Client: What does the starting design look like, and how does it sit?

Consultant: It is an antibody Fv against non-specific lipid-transfer protein 2 from Pentapetalae. Nothing here comes from an assay: structures and binding effects alike are a model's predictions.

Client: The target sequence is: VTCSPVQLSPCLGPINSGAPSPTTCCQKLREQRPCLCGYLKNPSLRQYVNSPNARKLASNCGVPVPQC

The starting Fv is: VH: QVQLVQSGAEVKKPGASVKVSCKASGYTFTKYSISWVRQAPGQGIEWMGWILPFVDYANYAQKVQGRVTMTTDRSTSTAYMDLRSLRSDDTAVYYCARQLHPFFADEGEEDEDFVWGQGTTVTVSS VL: DVVMTQSPLSLPVTLGQPASISCRSSQSLDDSYGNSDLNWFQQRPGQSPRRLIYKVSNRDSGVPDRFSGSGSGTDFTLKISRVEAEDVGFYYCMQHLLFYATFGGGTKVEIK

Predicted structure:
Amino acid sequence: VTCSPVQLSPCLGPINSGAPSPTTCCQKLREQRPCLCGYLKNPSLRQYVNSPNARKLASNCGVPVPQC
Amino acid sequence: QVQLVQSGAEVKKPGASVKVSCKASGYTFTKYSISWVRQAPGQGIEWMGWILPFVDYANYAQKVQGRVTMTTDRSTSTAYMDLRSLRSDDTAVYYCARQLHPFFADEGEEDEDFVWGQGTTVTVSS
Amino acid sequence: DVVMTQSPLSLPVTLGQPASISCRSSQSLDDSYGNSDLNWFQQRPGQSPRRLIYKVSNRDSGVPDRFSGSGSGTDFTLKISRVEAEDVGFYYCMQHLLFYATFGGGTKVEIK
């Protein structure tokens, strides 16, 4: 898979508001799973992908939270 | 050459709506966010919101939530800001601006300049 | 929402002298790495705004080195070491915390 944070853009709504995730968001999150540790190391992206709503989103999509 | 070209000046009556367009060229439209701000005569800059064209995701400033809708047309690389229920204190110059969102930045790209449209004057008077 | 308060609102200066503009936020802008997304914009009369400084202290391309930014937490400062005639105009701080942005109220710099 090509790692690209923009592919997670369908998840911005759930990350911002905690709203239910659209199917597209979960699909992209699963596709980008191998890249998540890289995103978590980026300071600008970390605030978006490591927030409480982002962790809830990962759980709701059934995507294991990586240990980086 | 990156350009943002906005639609022309508008004169409206209270209670009407206005839709300002912002046509982008010279870059990959879906890679950047478009922010909208306004500036009333003799006043400072007020952020109204931003939209991410890749997914049509928008966030609005609290003060205009409920009256503003931001959209894009990816086929024409154009962003729109629709402000409803106009009041006299909505009289302002409205600007669109392009900024690279961190989700799209490669290392080093996150330092790109803001690119601004030329502004659109909206006058609301009875 | 994050409120940005600038001072002074008007700053008359003498050519060649330093100028300093303060910006204070209602909450800390520091990220988990100690960095803040605090920006400074210049707007010359009749023109669109132009970014001068990003992430507190980084000058944008083409911005003279007489402009410098500093600060952390809730308190930030833009300095012009030697004011020139072309520096007349309005200056705004702006924060961009995750999904939302807020501008300060602006500071008018003029030659006295």

Consultant: I number sequentially along each chain, with HC and LC marking the binder's heavy and light chains. The Fv covers a largely helical face. HC CDR-H2 lies along the target's Val6 to Asn16, HC CDR-H3 and LC CDR-L3 meet around its Leu12 and Tyr48, and LC CDR-L1 reaches its Pro43 and Arg46.

Client: HC Val55 rests on target Ser9 and Pro10, and LC Tyr100 hydrogen-bonds to target Asn16. Imagine a mutant with HC V55L and LC Y100H. How does its affinity compare?

Consultant: Predicted affinity is lower, and the complex has no reliable pose. Leucine may crowd the helix, or histidine may suit Asn16 poorly; the two effects can't be separated.

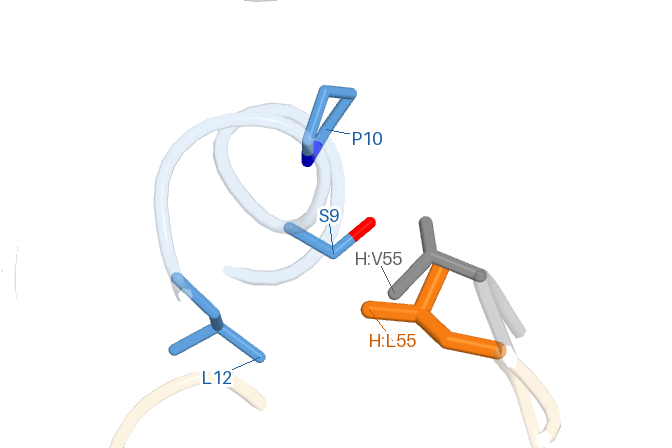
HC V55L near target Ser9, Pro10 and Leu12, with the old side chain gray, the new one orange and target residues blue. These views use one predicted model apiece and draw its polar contacts as dashes; the text goes by what most predictions agree on, which may be fewer bonds.

Client: LC Asp31 grazes target Gln47. Does LC D31N bind more tightly than the parent sequence?

Consultant: No, predicted binding is essentially unchanged. Asparagine grazes Gln47 too, so the charge seems to matter little in this setting. We keep aspartate.

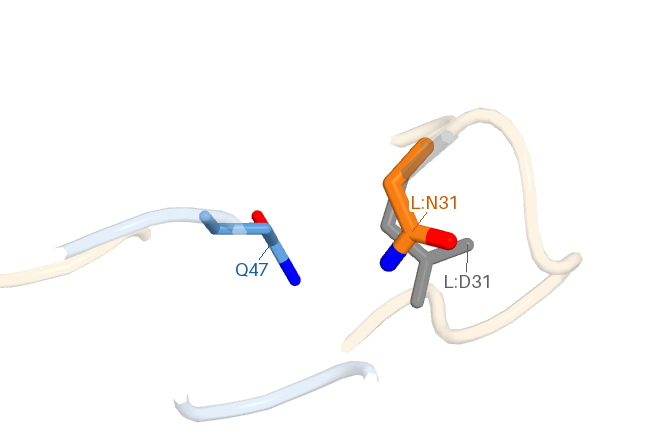
LC D31N beside target Gln47.

Client: HC Phe103 packs against target Pro5, Leu12, Leu45 and Tyr48, with a backbone hydrogen bond to Val6. Briefly, HC F103L and binding?

Consultant: It impairs predicted binding, leaving the pose uncertain. Leucine is hydrophobic too, but probably cannot fill this pocket as a flat ring does.

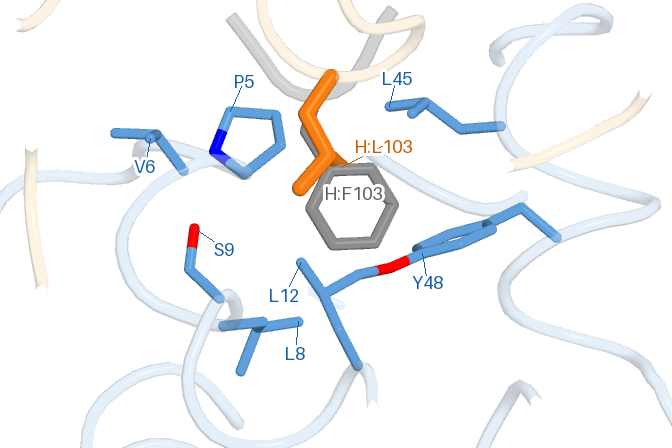
HC F103L among target Pro5, Leu12, Leu45 and Tyr48.

Client: Suppose the only replacement is LC Y100R, removing the tyrosine that lies against target Asn16 and hydrogen-bonds to it. Where does affinity stand?

Consultant: The prediction is comparable, so tyrosine stays. Arginine finds no lasting contact, and HC Asn59 loses its own bond to Asn16. HC Tyr57 now packs against that residue, which may compensate.

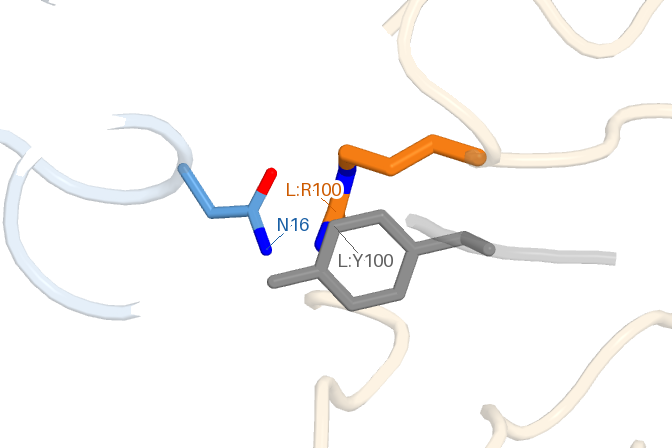
LC Y100R near target Asn16.

Client: HC Phe54 leans on target Val6. Does HC F54R bind more tightly?

Consultant: Yes, it is predicted to, and it becomes the parent sequence. Arginine still covers Val6, so the contacts don't explain the gain. Perhaps its aliphatic stem supplies the packing while its charged tip suits the solvent.

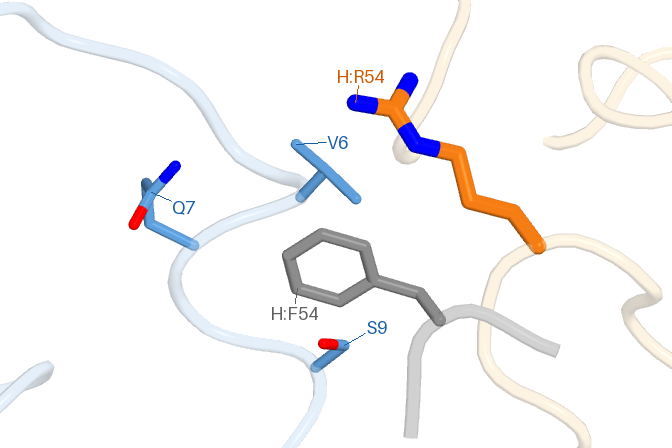
HC F54R beside target Val6, Gln7 and Ser9.

Client: HC Phe103 now touches target Pro5, Val6, Leu8, Leu12, Leu45 and Tyr48. What does HC F103S do to binding?

Consultant: It severely impairs predicted binding, and no convincing pose emerges. Small, polar serine presumably leaves the hydrophobic pocket empty, a greater loss than with leucine.

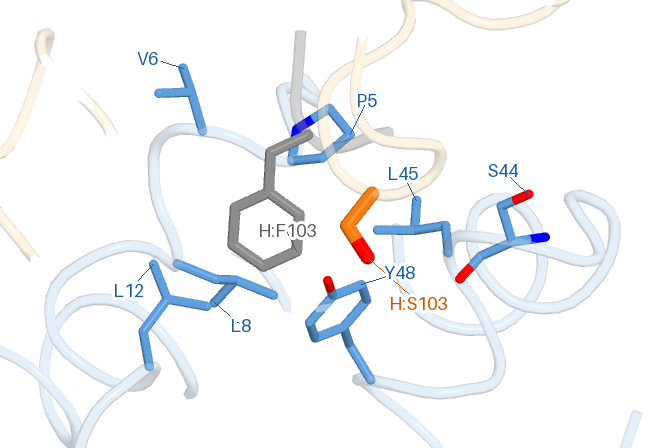
HC F103S, laid onto the earlier design's pose, among target Pro5, Leu8, Leu12, Leu45 and Tyr48.

Client: HC Leu100 has no lasting target contact. LC Leu98 packs against target Gln47 and Tyr48, its backbone bonding to Tyr48. How would HC L100S with LC L98G compare?

Consultant: Predicted affinity is higher, and both carry forward. HC Ser100 stays off the target, LC Gly98 makes backbone hydrogen bonds to both Gln47 and Tyr48, and HC Glu110 gains one to target Asn42. Shedding a side chain may let the LC loop settle closer, though either replacement could be responsible.

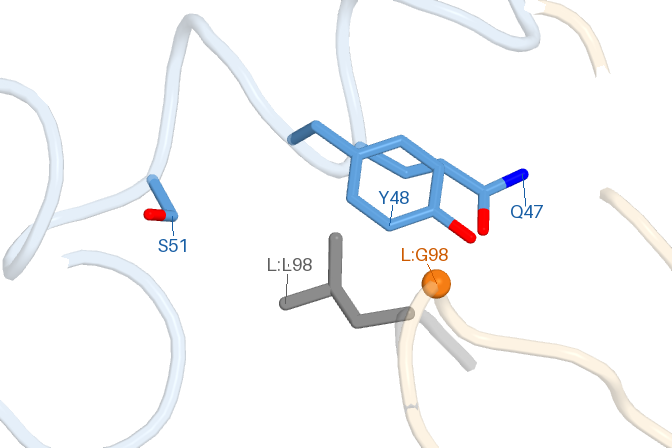
LC L98G near target Gln47, Tyr48 and Ser51.

Client: HC Pro102 nestles against target Ser44, Leu45 and Tyr48. Is HC P102K a tighter binder?

Consultant: No, predicted binding is much weaker. Lysine keeps only Ser44, and two hydrogen bonds vanish: HC Glu110 to target Asn42, and LC Lys55 to target Ser44. Compact, rigid proline likely both fits this surface and shapes the loop.

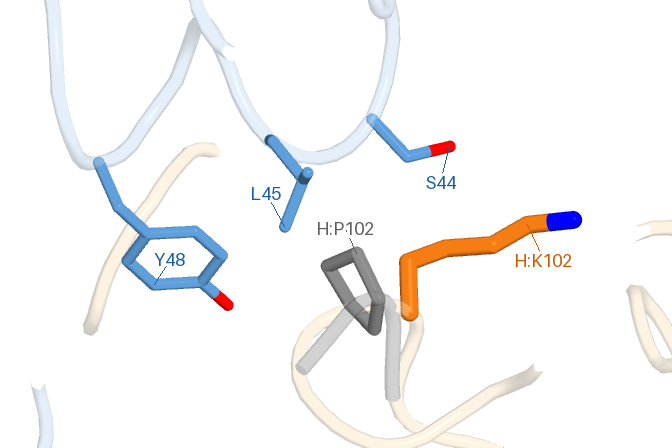
HC P102K beside target Ser44, Leu45 and Tyr48.

Client: Next, HC V55G and Y57R with LC D37N and F99W. HC Val55 touches target Ser9; HC Tyr57 covers Leu12 and Gly13 and bonds to Asn16. LC Asp37 brushes target Gln47, and LC Phe99 packs against Leu12, Ile15, Asn16 and Tyr48. The effect?

Consultant: Predicted binding suffers greatly, with no dependable pose. Altering both aromatics around Leu12 is a plausible cause, but no single replacement can be blamed.

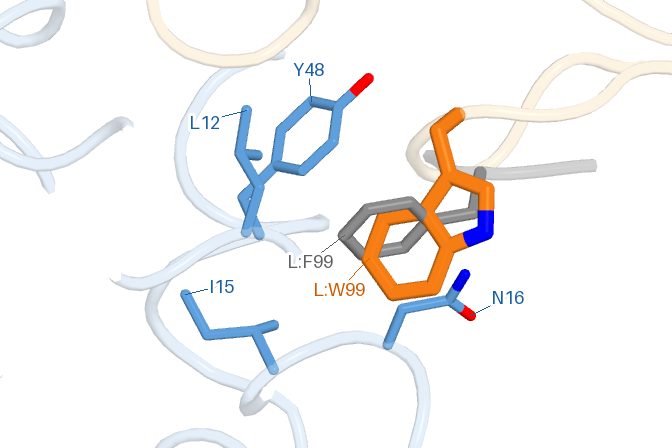
LC F99W, laid onto the earlier design's pose, near target Leu12, Ile15, Asn16 and Tyr48.

Client: Picture HC R54L, H101L, P102G and F104L together. HC Arg54 and Phe104 touch target Val6, HC His101 packs against and bonds to target Tyr48, and HC Pro102 meets Ser44, Leu45 and Tyr48. How does affinity compare?

Consultant: It is predicted to be far lower, and the pose shifts. On the HC, Leu54 only skims the target, Leu101 moves to Val6, Gly102 loses contact, and Leu104 reaches Leu12 and the Val6 backbone. HC Phe103 slips off Pro5, Val6 and Leu8, suggesting that its neighbors normally hold it in the pocket.

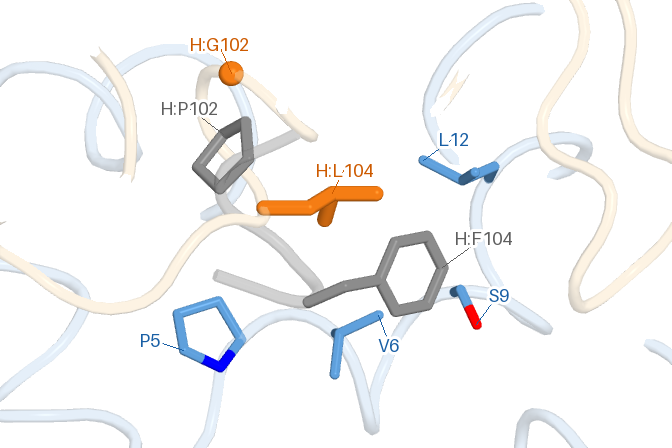
HC F104L and P102G near target Pro5, Val6, Ser9 and Leu12, with the old binder laid onto the new pose.

Client: HC Phe114 makes no persistent contact with the target. Does HC F114I bind more tightly?

Consultant: No, the prediction is about the same. Isoleucine also stays clear of the target, which probably explains it. We retain phenylalanine.

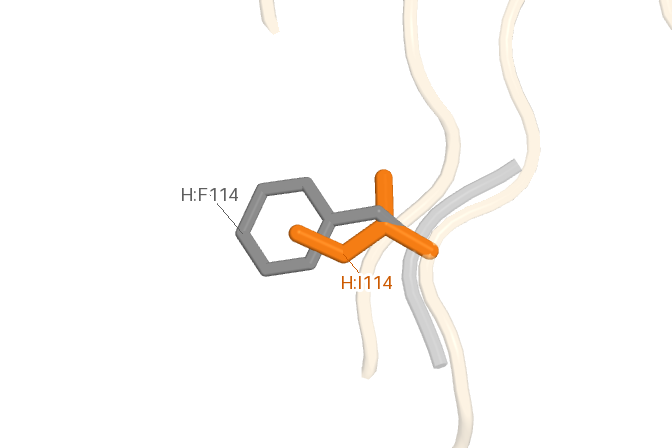
HC F114I, with no target residue close enough to be drawn.

Client: LC Asn35 just reaches target Pro43 and Arg46. In short, LC N35D and binding?

Consultant: It improves predicted binding and joins the parent sequence. Aspartate packs against Pro43 and forms a salt bridge with Arg46, although LC Gly98 loses its bond to Gln47. The two side chains are nearly the same shape, so charge pairing is the likely reason.

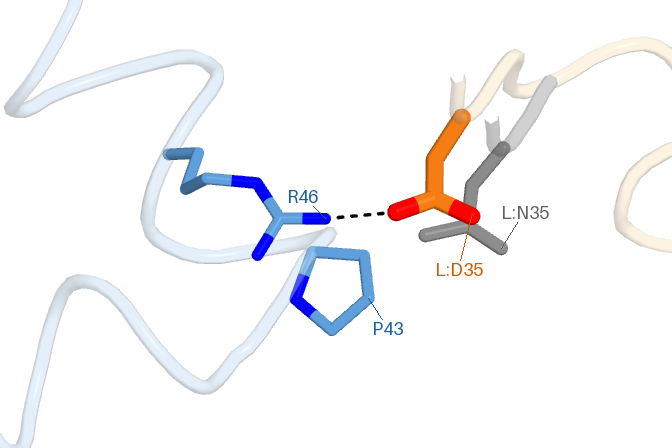
LC N35D beside target Pro43 and Arg46.

Client: Consider HC F103W with LC Y33N, G98H and F99L. HC Phe103 fills the pocket by target Leu12 and Leu45. LC Tyr33 lies on target Arg46, LC Gly98 bonds to Tyr48, and LC Phe99 spans Leu12, Ile15, Asn16 and Tyr48. What happens to affinity?

Consultant: Predicted affinity drops steeply, and the model can't settle on a pose. Tryptophan may overfill the pocket while the LC loses two packing rings, but their shares are unknown.

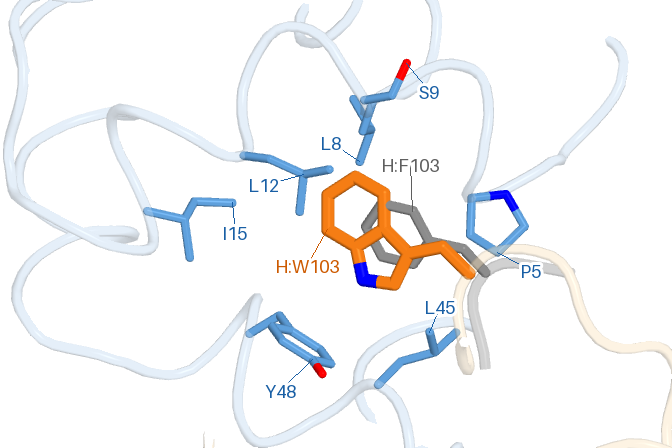
HC F103W among target Pro5, Leu8, Leu12, Leu45 and Tyr48.

Client: HC His101 both packs against target Tyr48 and hydrogen-bonds to it. Does HC H101F bind more tightly?

Consultant: No, it is expected to bind more weakly. Phenylalanine touches Tyr48 and Leu12 but cannot make that hydrogen bond, and LC Tyr100 loses its bond to target Asn16. A polar ring seems worth more here than extra hydrophobic surface.

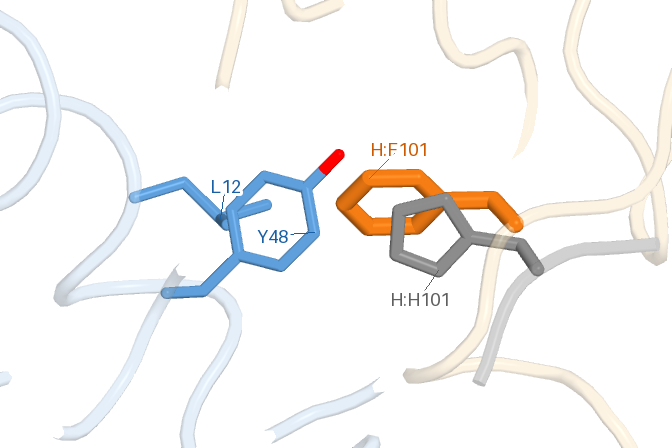
HC H101F near target Leu12 and Tyr48.

Client: LC Gly98 holds target Tyr48 through a backbone hydrogen bond. Briefly, LC G98H on its own?

Consultant: It sharply impairs predicted binding. Histidine hydrogen-bonds to target Gln47 and touches Ser51, but the Tyr48 bond is gone. Accommodating the ring may strain the loop or keep it from seating closely.

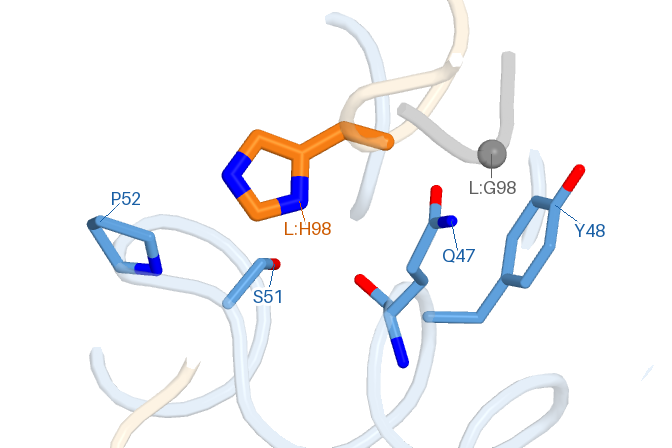
LC G98H near target Gln47, Tyr48, Ser51 and Pro52.

Client: Imagine HC F114Y with LC S36A, L97S and G98I. HC Phe114 and LC Ser36 lack steady target contacts, LC Leu97 brushes target Gln47, and LC Gly98 has that Tyr48 bond. How does this mutant compare?

Consultant: Its predicted affinity is lower. Of the new residues, only LC Ile98 engages the target, packing against Gln47 and Tyr48 without the backbone bond, while HC Pro102 loses Tyr48. That fits a preference for glycine, though the other replacements may contribute.

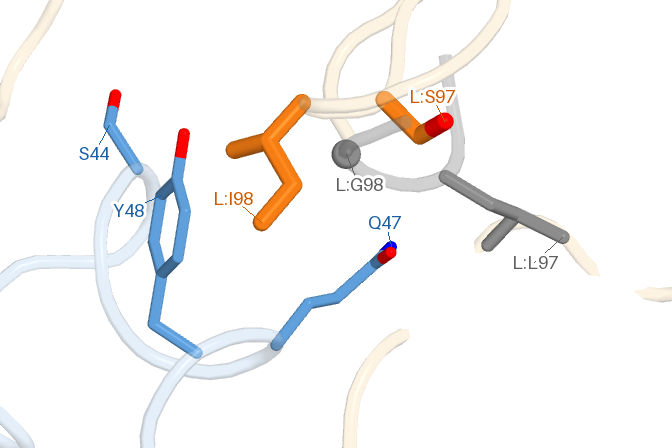
LC G98I and L97S near target Ser44, Gln47 and Tyr48.

Client: Take HC Q99E and F104L with LC S36A and H96K. HC Gln99 and LC Ser36 stay off the target, HC Phe104 rests on target Val6, and LC His96 skims Gln47 and Tyr48. Is binding tighter?

Consultant: Yes, in the prediction, and all four are kept. HC Glu99 and LC Ala36 have no steady target contact, HC Leu104 grazes Val6, and LC Lys96 grazes Gln47. HC Phe103 trades packing on Val6 for a backbone hydrogen bond, and LC Gly98 regains its bond to Gln47. The benefit may come indirectly through loop shape, and can't be assigned to one replacement.

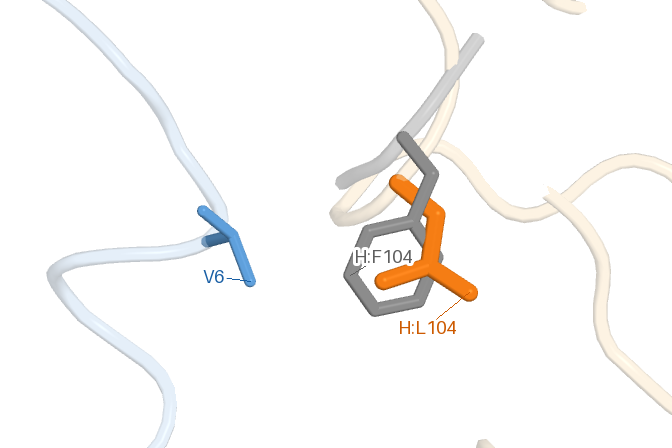
HC F104L beside target Val6.

Client: Which design comes out best overall?

Consultant: That last mutant, which is predicted to bind far better than the start, with a confidently modelled interface. It carries HC F54R, Q99E, L100S and F104L, and LC N35D, S36A, H96K and L98G.

Its sequence is: VH: QVQLVQSGAEVKKPGASVKVSCKASGYTFTKYSISWVRQAPGQGIEWMGWILPRVDYANYAQKVQGRVTMTTDRSTSTAYMDLRSLRSDDTAVYYCARESHPFLADEGEEDEDFVWGQGTTVTVSS VL: DVVMTQSPLSLPVTLGQPASISCRSSQSLDDSYGDADLNWFQQRPGQSPRRLIYKVSNRDSGVPDRFSGSGSGTDFTLKISRVEAEDVGFYYCMQKLGFYATFGGGTKVEIK

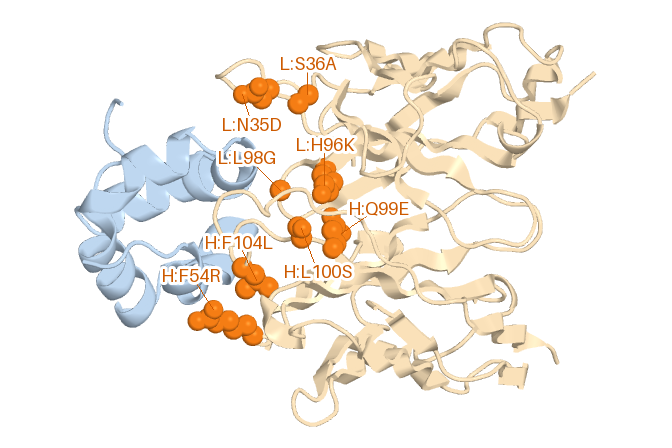
The whole final complex, with the target pale blue, the binder pale orange and side chains that differ from the start as orange spheres.

Client: So what does this target want from a binder?

Consultant: The predictions favor phenylalanine at HC 103, in the pocket lined by target Pro5, Leu8, Leu12, Leu45 and Tyr48. Around target Tyr48 they favor a hydrogen-bonding histidine at HC 101, a compact proline at HC 102 and glycine at LC 98. HC Tyr57 and LC Phe99 cover target Leu12 and Asn16 and look worth keeping, though they were changed only in combinations.

At the rim, the predictions favor aspartate at LC 35 to pair with target Arg46, and arginine over phenylalanine at HC 54. LC Asp31 also pairs with Arg46 in the final design, although asparagine was tolerated there earlier, as were arginine at LC 100 and isoleucine at HC 114.

They argue against shrinking HC Phe103, putting lysine at HC 102, adding bulk at LC 98, or trading the hydrogen bond of HC His101 for more hydrophobic contact.